The binder covers a patch of a DUF6950 domain-containing protein made of strands, neighbouring loops and part of the N-terminal helix. It is an antibody Fv whose residues are marked HC (heavy chain) or LC (light chain) and numbered sequentially along each chain; unmarked residues are the target's. All structures and binding effects here are computed, not measured.

Target: MELGEYLRVKRPAWDWQTHDCSRWLDRWLVLRGHASAMEATGIVYDSERSAIRTIVLGRGLLPLWQRGMEAIGLPVVDEPQVGDAAILNAPTDDGHNRTTGIWTGQRWASVHRHGLICAPGDPLMIWRV

Starting design: VH: QVQLQESGPGLVKPSETLSLTCTVSGFEDYYYEDHWVRQAPGKGLEWLGVINQYGRAYYNTPFTSRLTISVDTSKNQFSLKLSSVTAADTAVYYCARTDLFLGDHWGQGTLVTVSS VL: EIVLTQSPDFQSVTPKEKVTITCRASQSVWKSLHWYQQKPDQSPKLLIKHASELASGIPSRFSGSGSGTDFTLTINSLEAEDAATYYCQQSRSFPYTFGQGTKLEIK

Here is the predicted structure of the unmutated complex.
């Protein structure tokens, strides 16, 4: 599936059991033919509280995703290409300073409780997808 | 066919508020960002700020205290208000809309003169 | 803020010749560097996006190259209608910024 198609697909409403920024990025990885990073690390959550607990126990969103991406063999890169994944230094509605992103060639696309947005922050780490 | 048109007063008195509206037609995409750019006579292009369709805006640093950009998605419009204007704010003001892949569309621009 | 510096500020060029304009960024912008053409009394027009991608409807005599901090716009065989001011613009991070412009005149 091409990135433009994925970004235009109508997404379900935000739901900590089925759709959030981490699951959105993980689904993209699988659609591009990679293993699931979330499955590779055994990550499970079904509420805002359990998602926050998972991030805290993982020492942050970035270290959690680093372990997942390493486990599925996706390399870190210095410059993004269209479709590459990142953890971004960007504020969220929940008071966190991190979110997931996919590079469009122009902006870091991300998902928020209200839908697709472009994240304002810079990438902390980029993986070739 | 996508069209953008700036509208508003072409003359504003010093210390007053410059107010412009951009009306968009023919645009059909699920996500976009709306920009204001200006150009003083004989000078280069200056990016003022951006707003997305959800109302989240970012302003160029010199304008953070006097610039407001707003959106009315029901009318396919976005607006600029620049308070406390001086002669230095005399410029052609352009509105523009971009999508996620750098498809951009520009208005024709409107000259705003700040003069007594 | 990322500062873009263009060179030259002004160039007078004979038709059919090759023109090269450079843009240097104060820090890496990856390939998030775009080139615009602006003719007198007109809106800016996108020529090159993402450093090297030709925008829709733009003649193939225009090309772009570069990544990181150093970028080049090339016009391989200058036409009379190419007399204009050219701007580079970065979209890696807010605030978006433009170069100071390069004015081309035809001899």
């Amino acid at each position: 599936m091409e990135l433009g198609e994925y970004l235009r697909v109508k997404r379900p409403a935000w739901d900590w059991q089925t759709h959030d920024c981490s699951r959105w990025l993980d689904r993209w990885l699988v659609l591009r033919g990679h293993a699931s990073a979330m499955e590779a690390t055994g990550i499970v959550y079904d509420s805002e509280r359990s998602a926050i607990r998972t991030i805290v126990l993982g020492r942050g969103l970035l270290p959690l995703w680093q372990r997942g991406m390493e486990a599925i063999g996706l390399p870190v890169v210095d410059e993004p290409q269209v479709g590459d994944a990142a953890i971004l230094n960007a504020p969220t509605d929940d008071g966190h300073n991190r979110t997931t992103g996919i590079w469009t060639g122009q902006r870091w696309a991300s998902v928020h409780r209200h839908g697709l947005i472009c994240a304002p922050g810079d990438p902390l780490m980029i993986w070739r997808v | 066919q996508v069209q953008l048109q700036e509208s508003g007063p072409g003359l504003v008195k010093p210390s007053e508020t410059l107010s412009l509206t951009c009306t968009v037609s023919g645009f059909e995409d699920y996500y976009y960002e709306d920009h204001w750019v200006r150009q003083a006579p004989g000078k280069g292009l200056e990016w003022l700020g951006v707003i997305n369709q959800y109302g989240r805006a970012y302003y160029n640093t010199p304008f953070t205290s006097r610039l407001t950009i707003s959106v009315d998605t029901s009318k396919n419009q976005f607006s600029l208000k620049l308070s406390s204007v001086t002669a230095a704010d005399t410029a052609v003001y352009y509105c523009a809309r971009t999508d996620l892949f750098l498809g951009d569309h520009w208005g024709q621009g409107t000259l705003v003169t700040v003069s007594s | 803020e990322i500062v873009l510096t263009q060179s030259p500020d002004f160039q007078s060029v004979t038709p059919k010749e090759k023109v090269t304009i450079t843009c240097r960024a104060s820090q890496s912008v990856w390939k998030s560097l775009h080139w615009y053409q602006q003719k007198p009394d007109q809106s800016p027009k996108l020529l090159i996006k993402h450093a090297s991608e030709l925008a829709s409807g733009i003649p193939s005599r225009f090309s772009g190259s570069g990544s990181g901090t150093d970028f080049t716009l090339t016009i391989n065989s200058l036409e009379a209608e190419d007399a204009a001011t050219y701007y580079c613009q970065q979209s890696r991070s807010f605030p978006y910024t433009f170069g100071q412009g390069t004015k081309l005149e035809i001899k």

Each trial is made on, and compared with, the template: the best design so far.

Trial 1. HC Y30 rests against target L7, R8 and L116. What does the swap HC Y30I do?

Result: Predicted binding is about the same, and the template stays. Isoleucine loses L7 but keeps R8 and L116, suggesting that a ring is optional here.

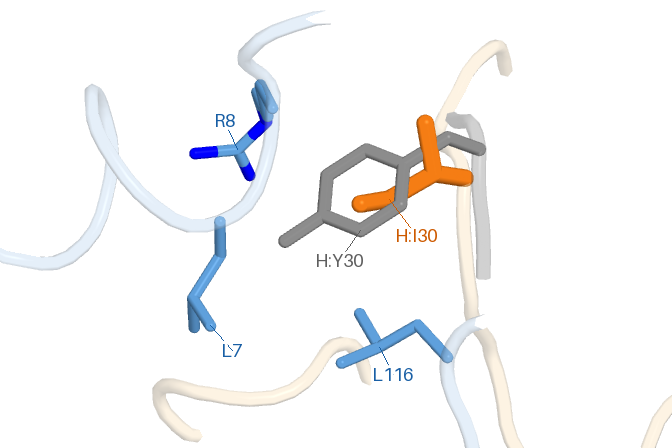
HC Y30I is shown with the old side chain gray, the new one orange, and target L7, R8 and L116 blue. Here and below, any dashes link polar atoms that lie close in one sampled model; some don't hold up in repeat predictions, and the text doesn't count them.

Trial 2. LC S32 only grazes W103 and G105. How does LC S32V fare?

Result: The swap is expected to help and enters the template. Valine packs against W103 and Q106, its branched, nonpolar side chain probably suiting the tryptophan better than a hydroxyl does. Elsewhere, backbone hydrogen bonds form between HC D99 and Q106 and between LC S91 and R107. HC L100 gains R107 but loses its bond to T104, and HC Y31 loses packing against L116 and I117.

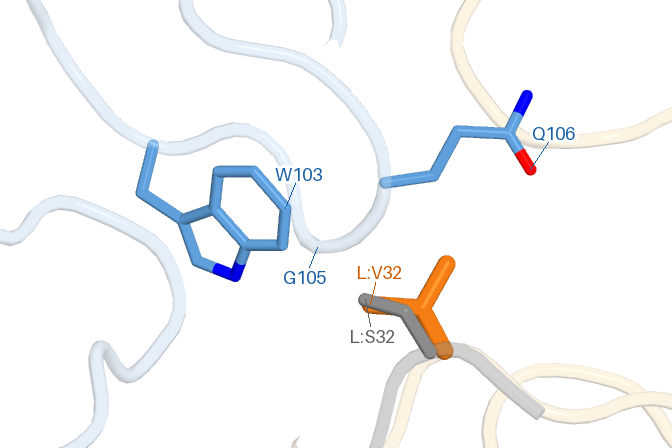
LC S32V is shown beside target W103, G105 and Q106.

Trial 3. HC E33 forms a salt bridge with R107, and HC F101 lies against G4. What follows from HC E33W with HC F101L?

Result: Predicted binding is much weaker, with no reliable bound arrangement. Replacing R107's acidic partner with a bulky ring is a plausible cause, though the lost phenylalanine may also matter.

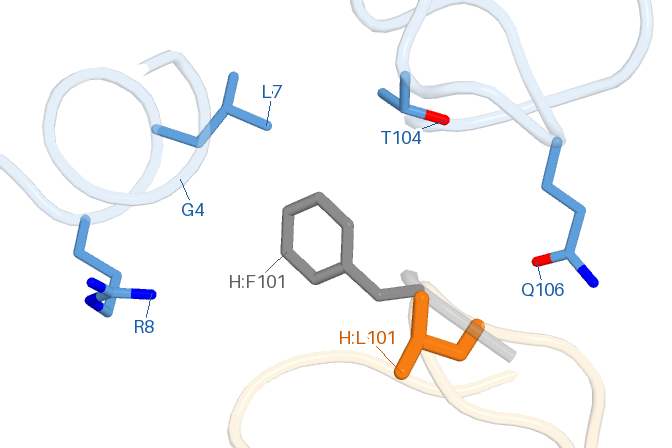
HC F101L is shown near target G4, L7 and T104.

Trial 4. LC R92, in CDR-L3, just brushes P120. What is the effect of LC R92N?

Result: The variant is a far poorer predicted binder and cannot be placed confidently on the target. So faint a contact does not explain this; the lost positive charge might.

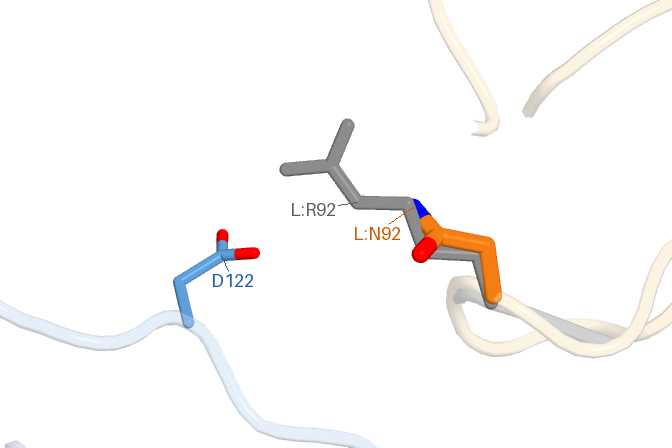
LC R92N is overlaid on the template's pose near target D122.

Trial 5. LC W30 sits among E79, P80, W103, W108 and P123, LC V32 meets W103 and Q106, and LC S91 has a backbone hydrogen bond to R107. What do LC W30L, LC V32Y and LC S91Y do together?

Result: They are expected to hurt greatly, leaving the binding geometry uncertain. Leucine may cover too little surface, or the tyrosines may crowd the interface.

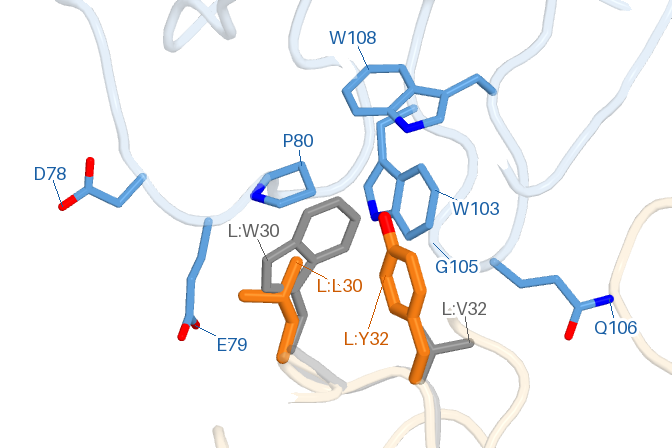
LC W30L and LC V32Y are overlaid on the template's pose by target E79, P80, W103 and Q106.

Trial 6. HC Y54 lightly touches L116, while LC S91 makes its backbone bond to R107. What about HC Y54N with LC S91E?

Result: Predicted binding is stronger, and both swaps join the template. HC N54 hydrogen-bonds to the backbone of L116. LC E91 lies along R107 and forms a salt bridge with it, and HC E33 now packs there too. Either the second acid at this arginine or the new hydrogen bond could account for the gain.

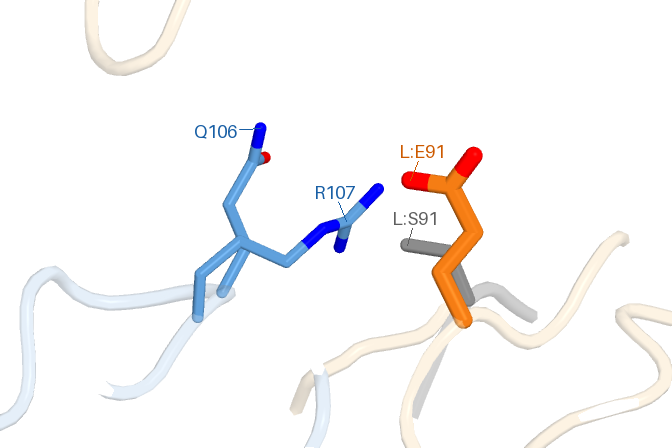
LC S91E is shown with target Q106 and R107.

Trial 7. LC W30 now contacts E79, P80, W103, W108, P123 and I126. How does LC W30M compare?

Result: It is expected to be a much weaker binder, and no dependable pose emerges. A flexible methionine probably cannot replace the broad indole ring across this largely nonpolar patch.

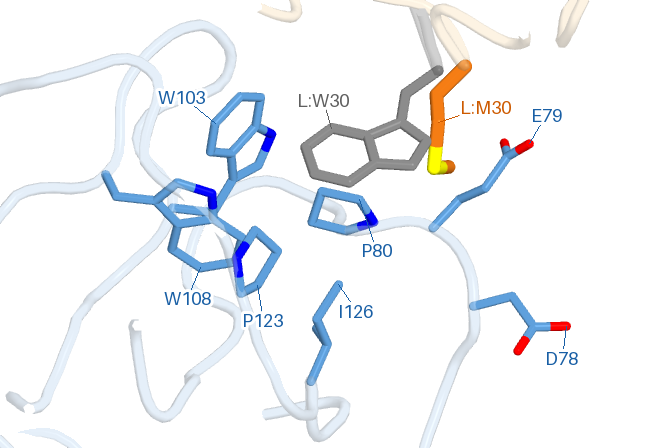
LC W30M is overlaid on the template's pose among target P80, W103, W108 and P123.

Trial 8. HC L100 packs against T104, R107 and C118, and LC R92 skims P120. What comes of HC L100N with LC R92W?

Result: Predicted binding is far weaker, and the new contacts are uncertain. A polar amide may suit the leucine's packing site poorly, but the pair also removes the arginine whose replacement was costly in trial 4.

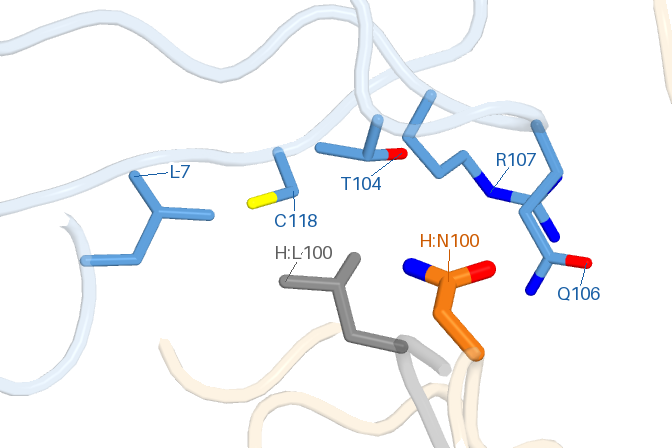
HC L100N is overlaid on the template's pose near target T104, R107 and C118.

Trial 9. LC V32 touches W103 and Q106, LC H50 lies against G105 and hydrogen-bonds to Q106, and LC F94 rests on P120. How do LC V32W, LC H50Q and LC F94I fare?

Result: This is a much poorer predicted binder, without a trustworthy pose. Tryptophan may be too large for the valine's place, as tyrosine may have been, but no swap is isolated.

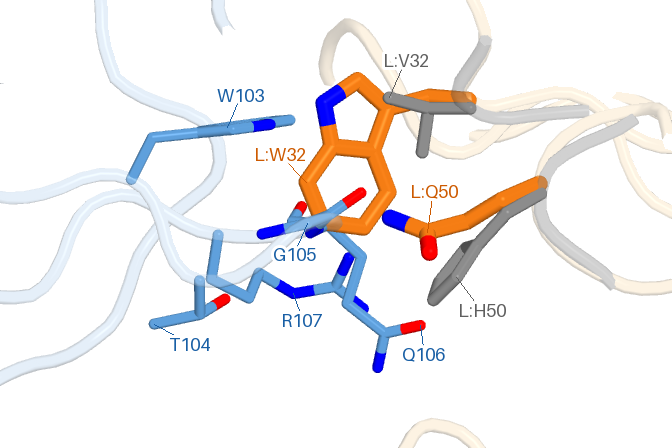
LC V32W and LC H50Q are overlaid on the template's pose beside target W103, G105 and Q106.

Trial 10. HC Y31 covers the strand residues I117 and C118. What happens with HC Y31S?

Result: The swap is expected to hurt badly. Serine keeps I117 and hydrogen-bonds to the backbone of L116, but loses C118. The salt bridge from HC D29 to R8 disappears, LC V32 loses Q106, and LC H50 moves its hydrogen bond from Q106 to the G105 backbone. The ring may therefore help seat both chains.

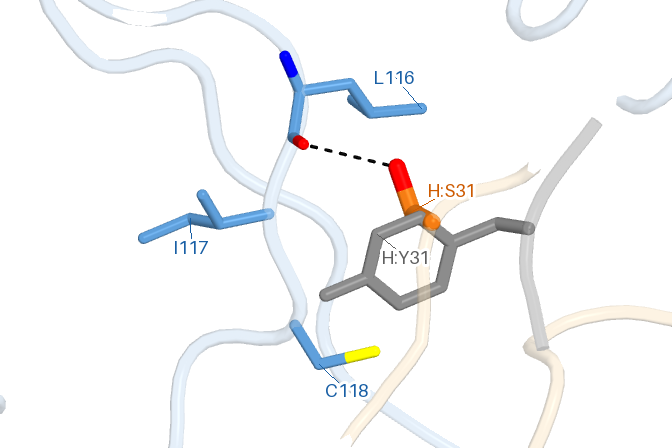
HC Y31S is shown against target L116, I117 and C118.

Trial 11. LC R92 has only its glancing contact with P120. What does LC R92L do?

Result: Predicted binding is much weaker, with no convincing placement. Both polar and nonpolar neutral replacements now fare poorly, which suggests a role for charge that the contacts do not reveal.

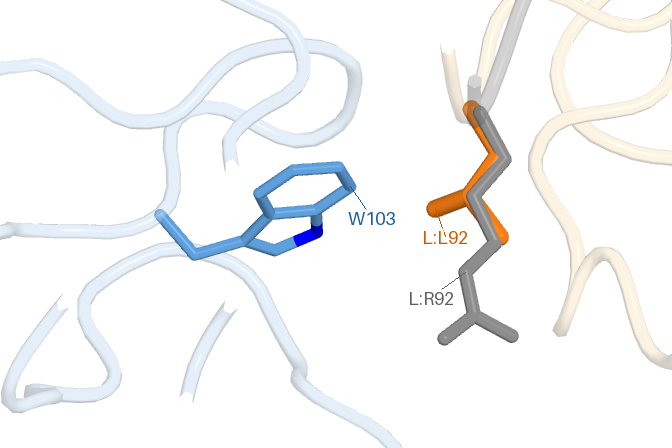
LC R92L is overlaid on the template's pose near target W103.

Trial 12. LC F94 leans on P120. How does LC F94M change things?

Result: The variant is expected to be a weaker binder. Methionine finds no lasting contact, and LC E91 loses its packing against R107. A flat ring probably fits the proline better than a flexible chain.

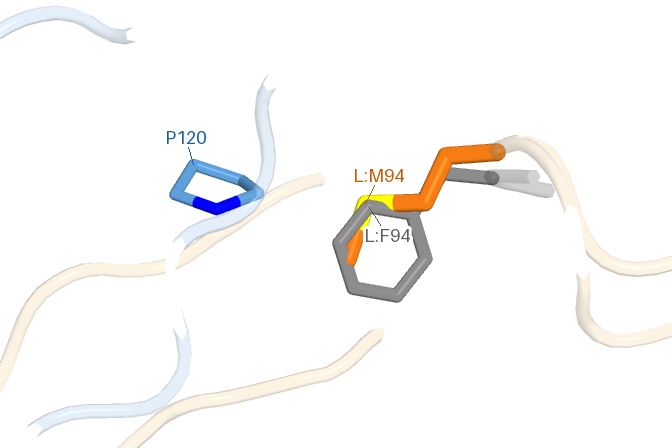
LC F94M is shown with target P120.

Trial 13. LC F94 and LC Y96 both contact P120, and the tyrosine also packs against and hydrogen-bonds to R107. What about LC F94H with LC Y96I?

Result: Predicted binding changes little, so the template stands. Histidine keeps P120, consistent with a preference for a ring, while isoleucine scarcely reaches R107. New hydrogen bonds, from LC H50 to G105 and from LC E91 to Q106 and R107, may compensate.

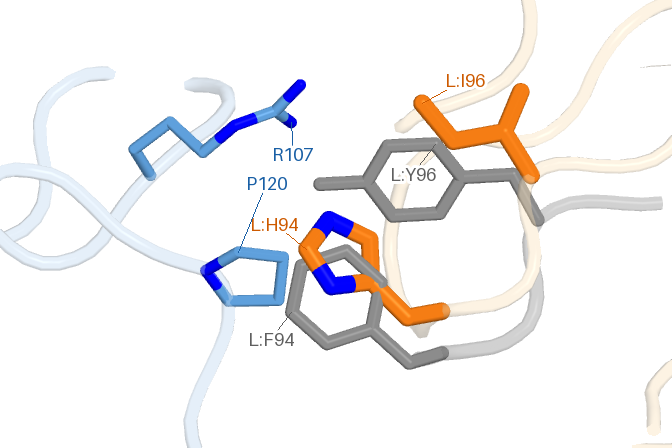
LC Y96I and LC F94H are shown beside target R107 and P120.

Trial 14. HC D29 pairs with R8, LC R92 grazes P120, and LC Y96 meets R107 and P120. What do HC D29E, LC R92K and LC Y96L bring?

Result: This is a comparable predicted binder and is not carried forward. Glutamate preserves the salt bridge, and lysine still grazes P120, its tolerance fitting the idea that positive charge matters there. Leucine makes no steady contact, and HC E33 loses its packing against R107. Gains from LC E91 and LC F94 at R107, and LC H50 at G105, may offset this.

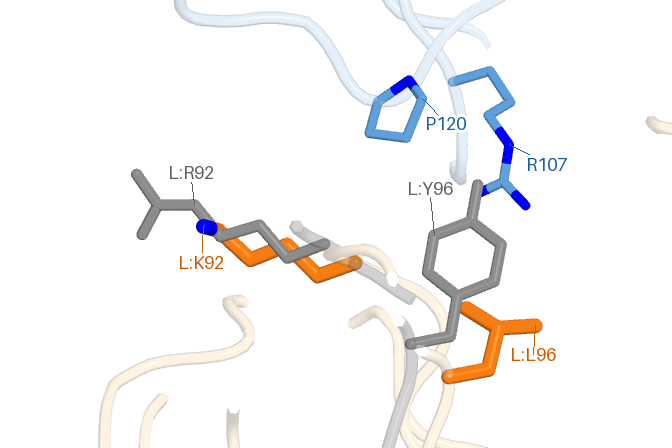
LC Y96L and LC R92K are shown near target R107 and P120.

Trial 15. HC Q53, in CDR-H2, has no persistent target contact. What is the effect of HC Q53N?

Result: The swap is expected to help and is kept. The shorter amide has no lasting contact either, and packing is lost between HC E33 and R107 and between HC F101 and L7. The contacts do not explain the gain.

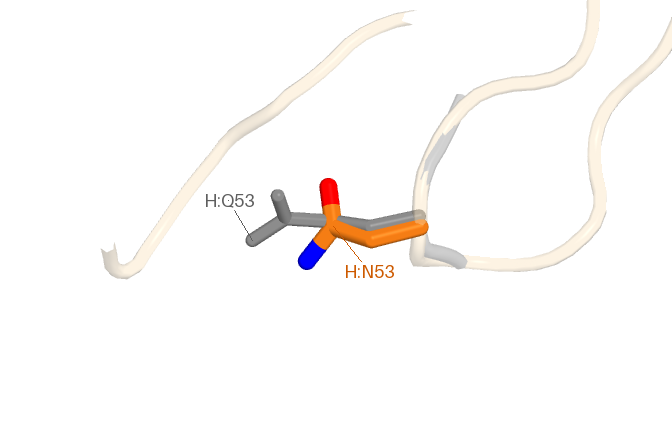
HC Q53N is shown with no target residue close enough to draw.

Trial 16. In CDR-H3, HC L100 now touches L7 and C118, while HC T98 and HC L102 make no steady contact. How do HC T98K, HC L100P and HC L102G fare?

Result: Predicted binding is stronger, and all three are kept. Proline packs against T104 and C118, with a backbone hydrogen bond to T104; glycine brushes Q106, and lysine finds no steady target partner. HC Y30 gains L116, HC Y31 gains I117 and HC F101 regains L7, while LC W30 loses W108. Rigid proline and flexible glycine may reshape the loop, though no single swap can be credited.

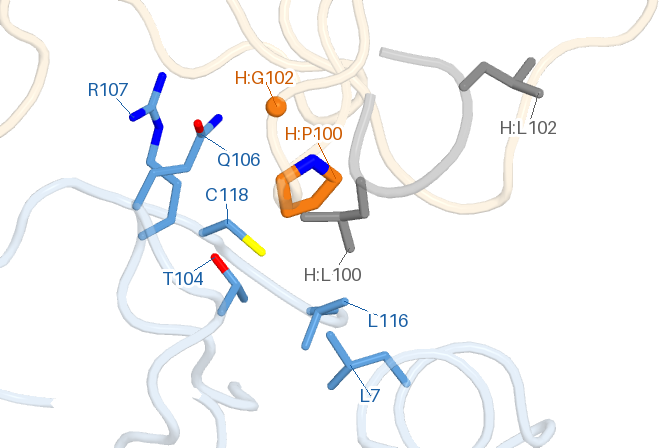
HC L100P and HC L102G are shown near target L7, T104, Q106 and C118.

The best design carries HC Q53N, HC Y54N, HC T98K, HC L100P, HC L102G, LC S32V and LC S91E, and is a far better predicted binder than the start.

Final design: VH: QVQLQESGPGLVKPSETLSLTCTVSGFEDYYYEDHWVRQAPGKGLEWLGVINNNGRAYYNTPFTSRLTISVDTSKNQFSLKLSSVTAADTAVYYCARKDPFGGDHWGQGTLVTVSS VL: EIVLTQSPDFQSVTPKEKVTITCRASQSVWKVLHWYQQKPDQSPKLLIKHASELASGIPSRFSGSGSGTDFTLTINSLEAEDAATYYCQQERSFPYTFGQGTKLEIK

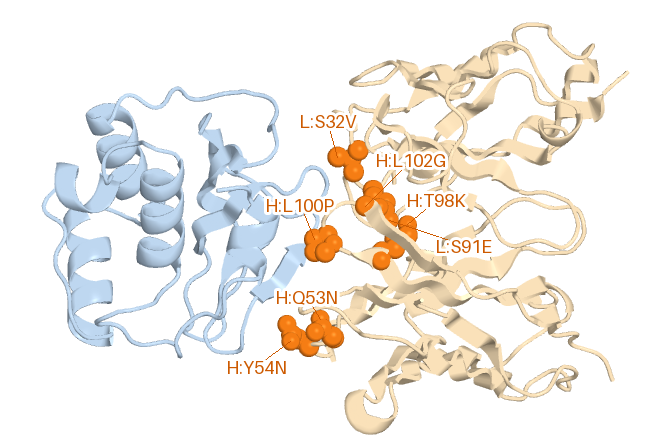
The final complex is shown with the target pale blue, the binder pale orange and the changed side chains as orange spheres.

Against this target, the predictions favor rings at three sites: LC W30 on the patch around P80 and W103, HC Y31 on the strand at I117 and C118, and LC F94 on P120. They also favor a compact nonpolar residue, LC V32, beside W103. Combined swaps support flanking R107 with the acids HC E33 and LC E91, reaching the L116 backbone with HC N54, and covering T104 and the nearby helix with HC P100 and HC F101. An acid at HC 29 keeps the modelled bridge to R8, while HC 30 and LC 96 appear to accept aliphatic side chains.

The predictions argue against trading the three key rings for small or flexible residues and, less certainly, against bulky rings at LC 32. They also disfavor neutral residues at LC 92, despite how little that position touches the target.